# Designing a minibinder for a DnaA C-terminal domain-containing protein

Nonpolar groups are generally best shielded from water, while charged groups are costly to shield unless they find a partner. This site presents both: a helical surface where methionine, leucine and alanine sit among charged side chains, next to a loop rich in proline and arginine. It belongs to the chromosomal replication initiator DnaA C-terminal domain-containing protein of Tianweitania sediminis, and the sequence used may be one domain of that protein.

Target sequence: MSQPAPPPAPVEVDAPPATRLPDRPKVTPIRTPAMATRQMIAEVAELYGCTFSEVVSDKRQRNIVDARHAAIRAVRTANPHMSLPEIGRIFNRDHSTIFHSLKQPVRAPRRRS

Starting binder, a 75-residue minibinder: DELEEVMEALSAFVRIMARSSGLSYREVRPALKRILRERLRRNPGATRDERWEMAHAAVYAAISALRELRRRRRQ

The two are predicted to dock like this:
Amino acid sequence: MSQPAPPPAPVEVDAPPATRLPDRPKVTPIRTPAMATRQMIAEVAELYGCTFSEVVSDKRQRNIVDARHAAIRAVRTANPHMSLPEIGRIFNRDHSTIFHSLKQPVRAPRRRS
Amino acid sequence: DELEEVMEALSAFVRIMARSSGLSYREVRPALKRILRERLRRNPGATRDERWEMAHAAVYAAISALRELRRRRRQ
Repeated sequence: MSQPAPPPAPVEVDAPPATRLPDRPKVTPIRTPAMATRQMIAEVAELYGCTFSEVVSDKRQRNIVDARHAAIRAVRTANPHMSLPEIGRIFNRDHSTIFHSLKQPVRAPRRRS
Repeated sequence: DELEEVMEALSAFVRIMARSSGLSYREVRPALKRILRERLRRNPGATRDERWEMAHAAVYAAISALRELRRRRRQ
């Protein structure tokens, strides 16, 4: 005789019975603007062989620094109304660092050889 | 063809930027190609790294120009 496999513990359906129903027609679908920006940064970082976490970190490896400059410029371009302090908060950097980064050329990703 | 080589190298980046900027790749790519063709023509001795830097900057210029055109037309 097999043991009763199903655990008796009820799976509590959490308090939010209403899943995120689109009750408001605002442009906040599955992906919020903040999530979209984070995704863009991660995708740019991937081109340079690094991750979102590395881009916003203090790491100074060349590919990461290059990715950081590219991502900062990408965020600025995609979000022309976002202030430099707002961008700085995304990258854990002061707005003057963002300003300096935007003056740097964006370098090529390392070739895959 | 130098232009096509650079365009191919940029394609992943262009797709990222177009999507993130609310533009289609279809509309960004021709604008980018036009800008990049002119910049490469002005700089025929550019190294591979210099071509990339010009091309990357051209992506931002194309995005900015297209968004400006869209904003004016949607008034």

All structures here are models, and every effect on binding is computed from them rather than measured.

The binder meets the target with its first and third helices. Each step introduces one or two mutations into the parent, meaning the best design so far, and is judged against it.

## Y60→F and R71→E

Both mutations are in binder helix 3. Y60 lies against target R73, A74 and T77 and hydrogen bonds to the backbone of A70, while R71 has no lasting contact with the target.

Predicted affinity increases, and the double mutant becomes the parent. F60 gives up the hydrogen bond, keeps the other neighbors and adds target V106. E71 stays clear of the target. A fully nonpolar ring may suit this spot, or removing positive charge may help near an arginine-rich surface, but neither mutation can be credited alone.

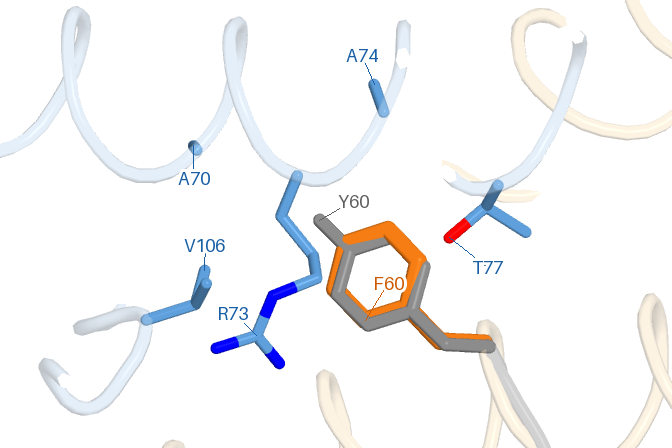
Y60→F near target A70, R73, A74, T77 and V106, with the old binder laid onto the new pose, the old side chain gray, the new one orange and target residues blue. Throughout, dashed lines are the polar contacts of just the one model drawn; the text follows the consensus of the predictions, so the two can differ.

## R67→F

Binder R67, in helix 3, hydrogen bonds to the backbone of target A78 and rests against P80.

Computed binding goes down sharply, and R67 stays. The variant has no reliable placement on the target, so its contacts cannot be read. Phenylalanine cannot donate a hydrogen bond, and losing that link to the end of a target helix is a plausible cause.

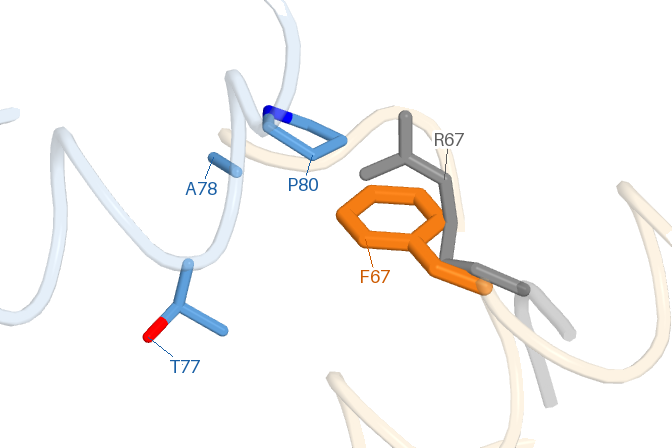
R67→F beside target T77, A78 and P80.

## M17→K

In binder helix 1, M17 sits against target A74 and T77.

The calculation strongly disfavors lysine, and the parent is kept. No convincing bound arrangement emerges. Although lysine is long and flexible like methionine, it would probably bring a charge into a largely nonpolar contact with nothing to compensate it.

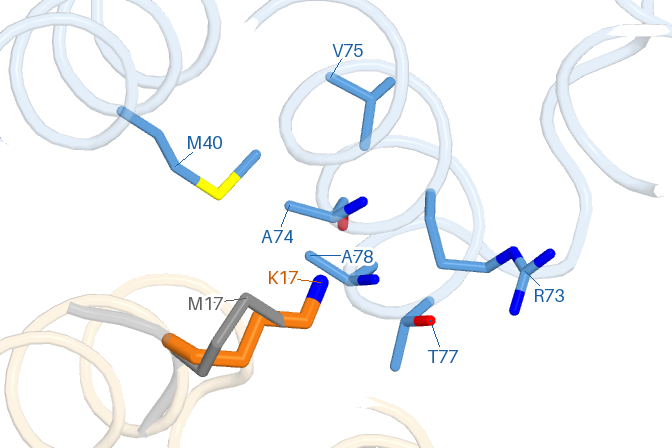
M17→K, laid onto the earlier design's pose, among target M40, R73, A74, V75, T77 and A78.

## S21→M

One turn further along helix 1, binder S21 only grazes target A78.

The modelled interaction gets much weaker, so serine is retained. M21 reaches both T77 and A78, but binder M17 loses its contact with T77. The larger side chain seems to crowd a neighbor that was already well placed, a reminder that an added contact can cost an existing one.

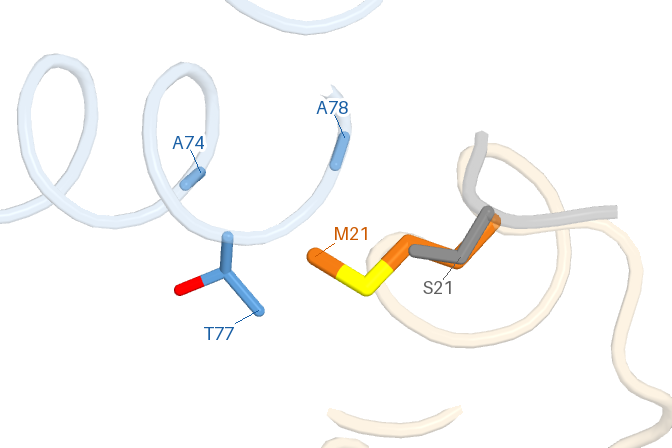
S21→M next to target A74, T77 and A78.

## E8→K

This mutation reverses the charge of binder E8, a helix 1 residue with no persistent target contact.

Predicted affinity is essentially unchanged, and the parent stands. K8 finds no steady partner either, which probably explains why its charge matters so little.

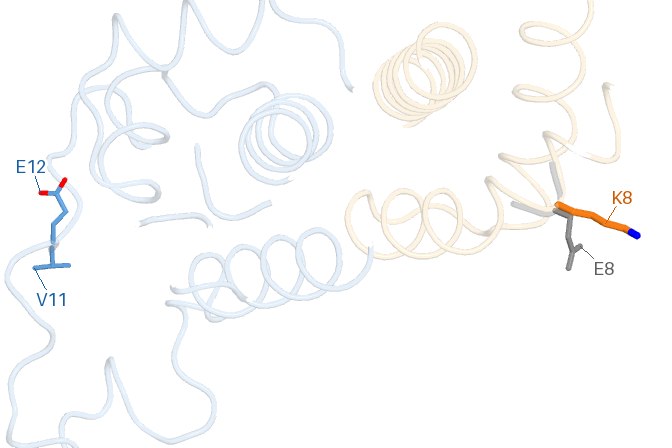
E8→K with target V11 and E12.

## M17→Y and D49→W

Two aromatic residues enter together. One replaces binder M17, which touches target A74 and T77, and the other replaces D49 in helix 3, which makes no consistent contact in this parent.

Computed binding goes down, and both mutations are dropped. Y17 touches only A74, W49 does not engage the target, and the binder shifts. Binder A12 now meets L47 and F13 reaches Y48 and P109, but F60 loses R73 and V106, and H56 loses A108. A rigid ring may fit position 17 less well than methionine, though a contribution from W49 cannot be excluded.

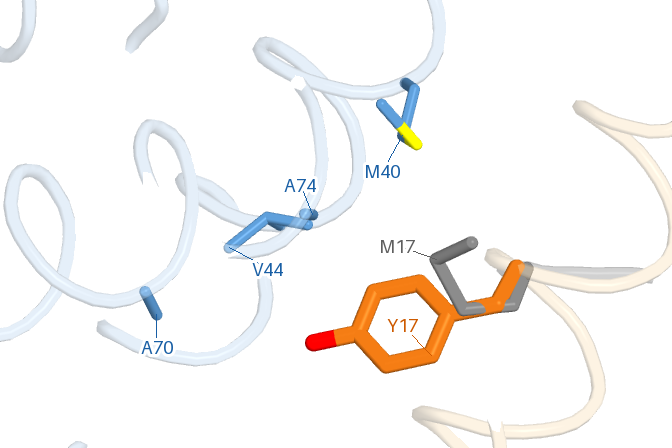
M17→Y near target M40, V44, A70 and A74, with the old binder laid onto the new pose.

## F60→V

The ring of binder F60 spans target R73, A74, T77 and V106.

Valine is disfavored by the calculation, leaving F60 in place. V60 holds on to T77 alone, and as the binder moves, I16 gains target V44 while H56 loses A108. Being nonpolar is apparently not enough here: the side chain seems to need the reach to bridge the target's helix and loop.

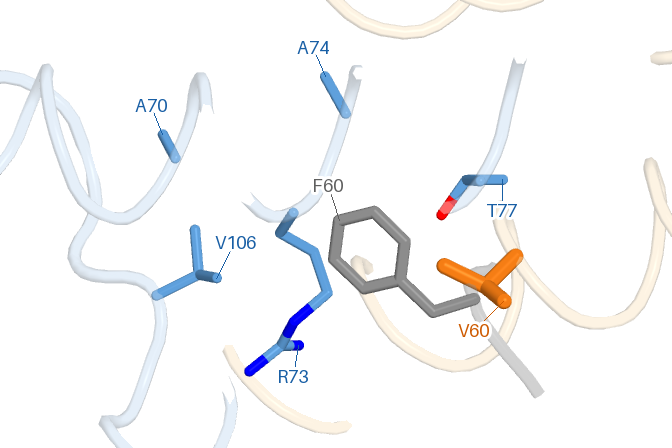
F60→V with target A70, R73, A74, T77 and V106.

## A57→D

Binder A57 is in helix 3 and has no regular contact with the target.

The modelled interaction gets stronger, and D57 joins the parent. The aspartate makes only glancing contact with target R73. That contact alone explains little, but a negative charge close to an arginine could provide a favorable electrostatic attraction.

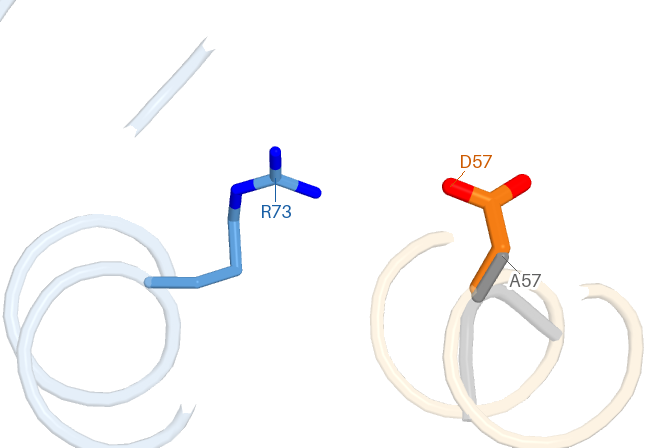
A57→D beside target R73.

## E53→Y

From helix 3, binder E53 touches P105 in the target's loop and forms a salt bridge with R107.

Predicted affinity decreases, so the glutamate remains. Y53 still meets P105, but the salt bridge is gone. The likely lesson is that a ring against proline does not make up for the charge pair.

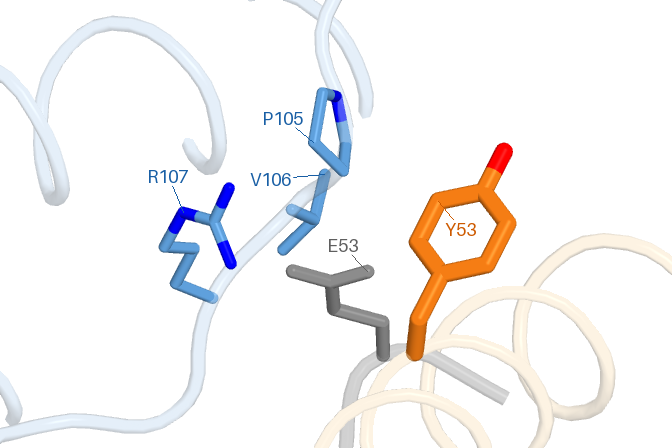
E53→Y against target P105, V106 and R107.

## I63→Q and S64→D

These neighbors in binder helix 3 both face target T77. I63 leans against it, and S64 just brushes it.

The pair is heavily disfavored by the calculation and is not carried forward. The variant cannot be positioned on the target with confidence. Glutamine may spoil a nonpolar contact, or aspartate may put a charge where water is scarce, and the step does not separate the two.

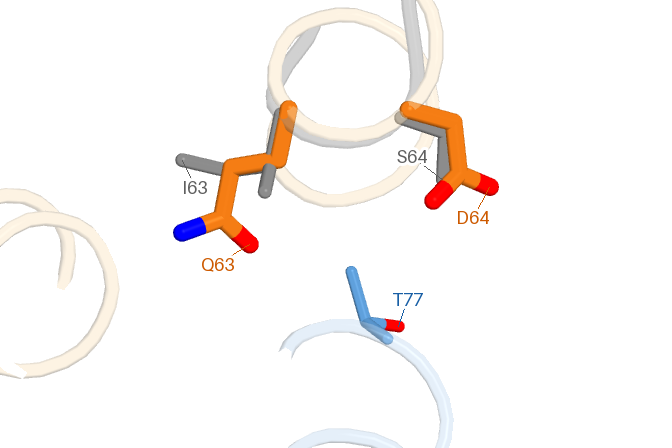
I63→Q and S64→D near target T77, with the variant laid onto the earlier design's pose.

## R19→M and F60→Q

Binder R19, in helix 1, forms a salt bridge with target E43. F60 covers target R73, A74, T77 and V106.

Computed binding falls steeply, and the parent is unchanged. Modelling yields no dependable complex. The variant removes a charge pair from one helix and an aromatic ring from the other, and either loss could be responsible.

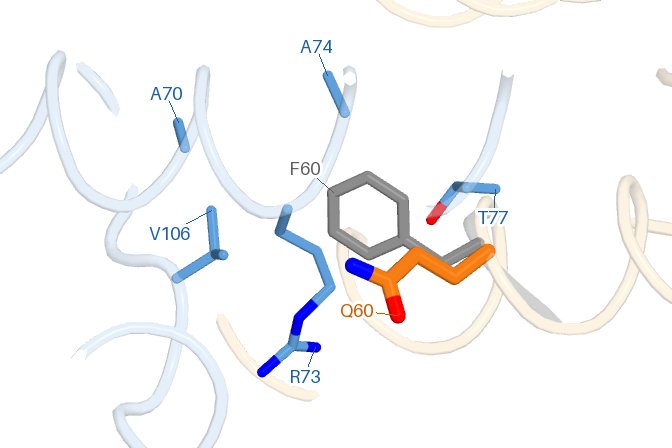
F60→Q, laid onto the earlier design's pose, with target A70, R73, A74, T77 and V106.

## R19→L

Here binder R19, the salt-bridge partner of target E43, is replaced on its own.

Predicted affinity decreases greatly, so R19 is kept. L19 settles against target L47 and the binder shifts. Binder M17 loses T77, and E53, on the other helix, loses both P105 and its salt bridge to R107. These distant effects suggest that the pairing with E43 helps hold the whole binder in register.

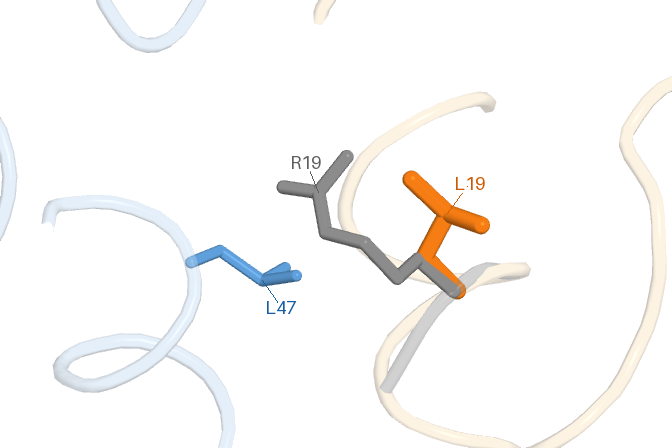
R19→L beside target L47, with the old binder laid onto the new pose.

## E53→D

This mutation shortens binder E53 by one methylene group while keeping its charge. The glutamate contacts target P105 and pairs with R107.

The calculation favors aspartate, and the variant becomes the parent. D53 lies along R107, hydrogen bonds to the backbone of A108 and forms a salt bridge with R110. Nearby, binder D49 gains contact with R110, and H56 gains P109 while losing V106. Taken with the tyrosine result, this suggests that the loop prefers an acid here and fits more closely around a short one.

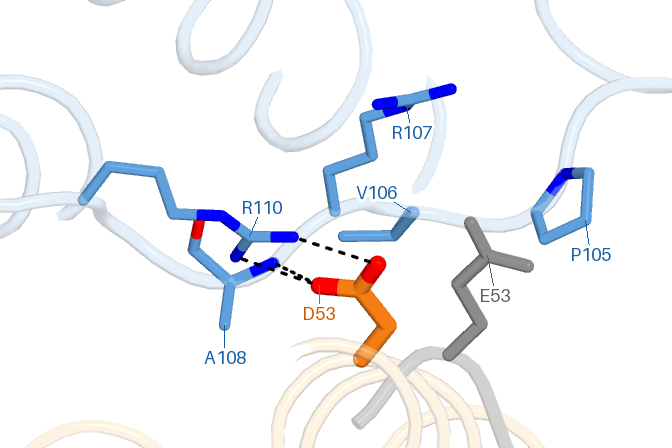
E53→D with target P105, V106, R107, A108 and R110.

## R29→V

Binder R29 belongs to helix 2 and makes no sustained contact with the target.

The modelled interaction is about as strong as before, and the mutation is not adopted. V29 is also out of contact, consistent with a position that lies away from the interface.

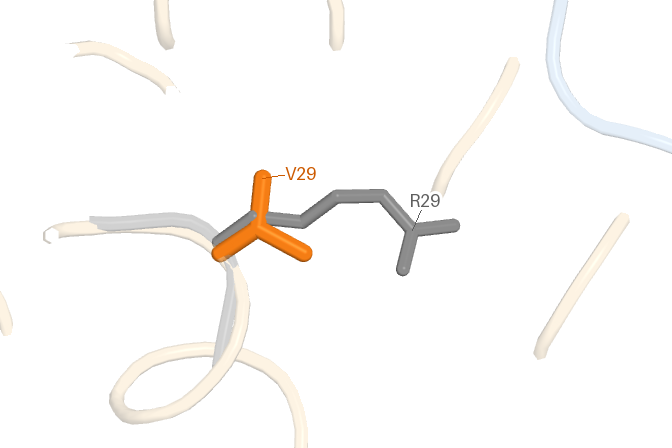
R29→V, with the old binder laid onto the new pose and no target residue close enough to be drawn.

## F13→L

In helix 1, binder F13 rests on target L47.

Computed binding goes up, and L13 enters the parent. Leucine keeps the L47 contact, and the visible changes are on helix 3: binder D57 now touches P105 and hydrogen bonds to the backbone of V106, while D49 loses a salt bridge to R110. The smaller side chain may let the binder seat better against the loop, although the local contacts do not show how.

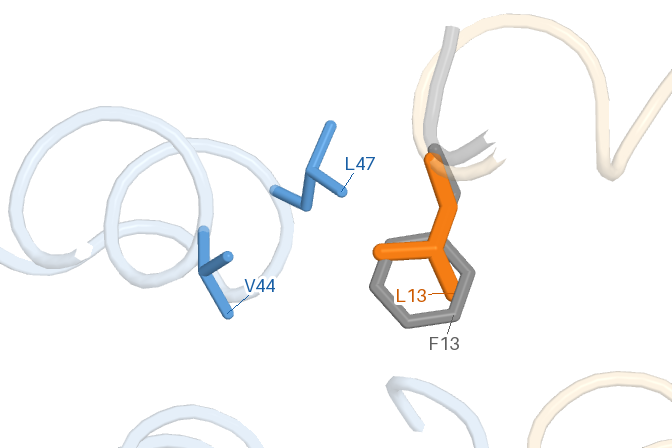
F13→L near target V44 and L47.

## L13→W and R67→K

Binder L13 touches target L47. R67 lies against target P80 and donates a hydrogen bond to the backbone of A78.

The modelled interaction becomes far weaker, and neither mutation is kept. K67 preserves both of the arginine's contacts, and W13 spreads over V44, L47, Y48 and A70. However, binder M17 loses M40, and D57 loses P105 and its hydrogen bond to V106. Excess bulk at position 13 would fit the earlier preference for leucine over phenylalanine, but the lysine may share the blame.

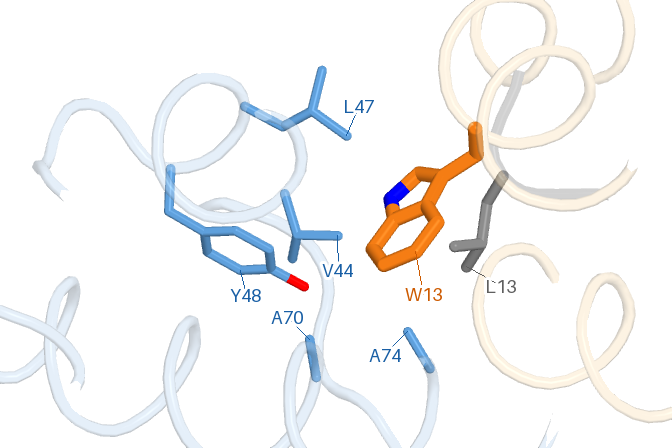
L13→W among target V44, L47, Y48, A70 and A74.

## A12→R and F60→Y

Binder A12, in helix 1, is in marginal contact with target L47. The second mutation restores the starting tyrosine in place of F60, which lies across target R73, A74, T77 and V106.

Computed binding holds roughly level, so the parent is retained. R12 touches L47 and forms a salt bridge with target E46, while Y60 keeps the same neighbors as phenylalanine. Both mutations may be neutral, or their effects may cancel. A preference for phenylalanine over tyrosine therefore remains unproven.

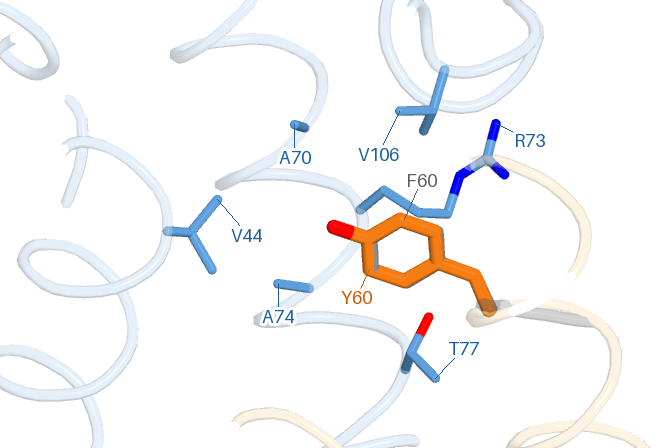
F60→Y with target V44, A70, R73, A74, T77 and V106.

## The final design

The best design overall carries F13→L, E53→D, A57→D, Y60→F and R71→E. Its predicted affinity is far higher than that of the starting binder, and its interface is modelled with confidence.

Final sequence: DELEEVMEALSALVRIMARSSGLSYREVRPALKRILRERLRRNPGATRDERWDMAHDAVFAAISALRELRERRRQ

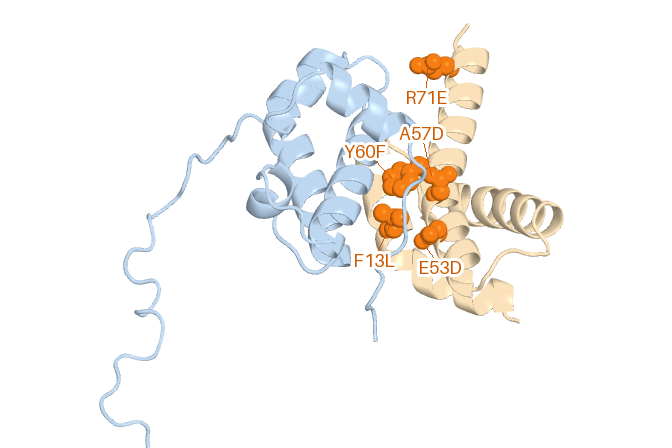
The whole final complex, with the target pale blue, the binder pale orange and the side chains that differ from the start as orange spheres.

## What this target wants from a binder

The predictions favor a nonpolar center with side chains sized to fit. On binder helix 1, L13 and I16 cover target L47, flexible M17 reaches M40, A74 and T77, and S20 lies against M40. On helix 3, a large aromatic residue at position 60 joins the target's helical face to V106, with I63 on T77 and H56 against A108 and P109.

Around that center, the calculation favors matched polar partners. Binder R19 pairs with target E43, and R67 donates a hydrogen bond to the backbone of A78. Short acids suit the arginine-rich side: in the final model, binder D53 forms salt bridges with R107 and R110, D57 forms one with R73, and both hydrogen bond to the loop's backbone.

The predictions argue against lysine at binder position 17, extra bulk at 21, a small side chain at 60, and trading the charged residues at 19, 53 or 67 for nonpolar or aromatic ones. Large rings at 13 and 17 and the more polar pair at 63 and 64 also look unfavorable, though that evidence comes mostly from double mutants. The mutations tried at 8 and 29, away from the interface, make little difference to computed binding.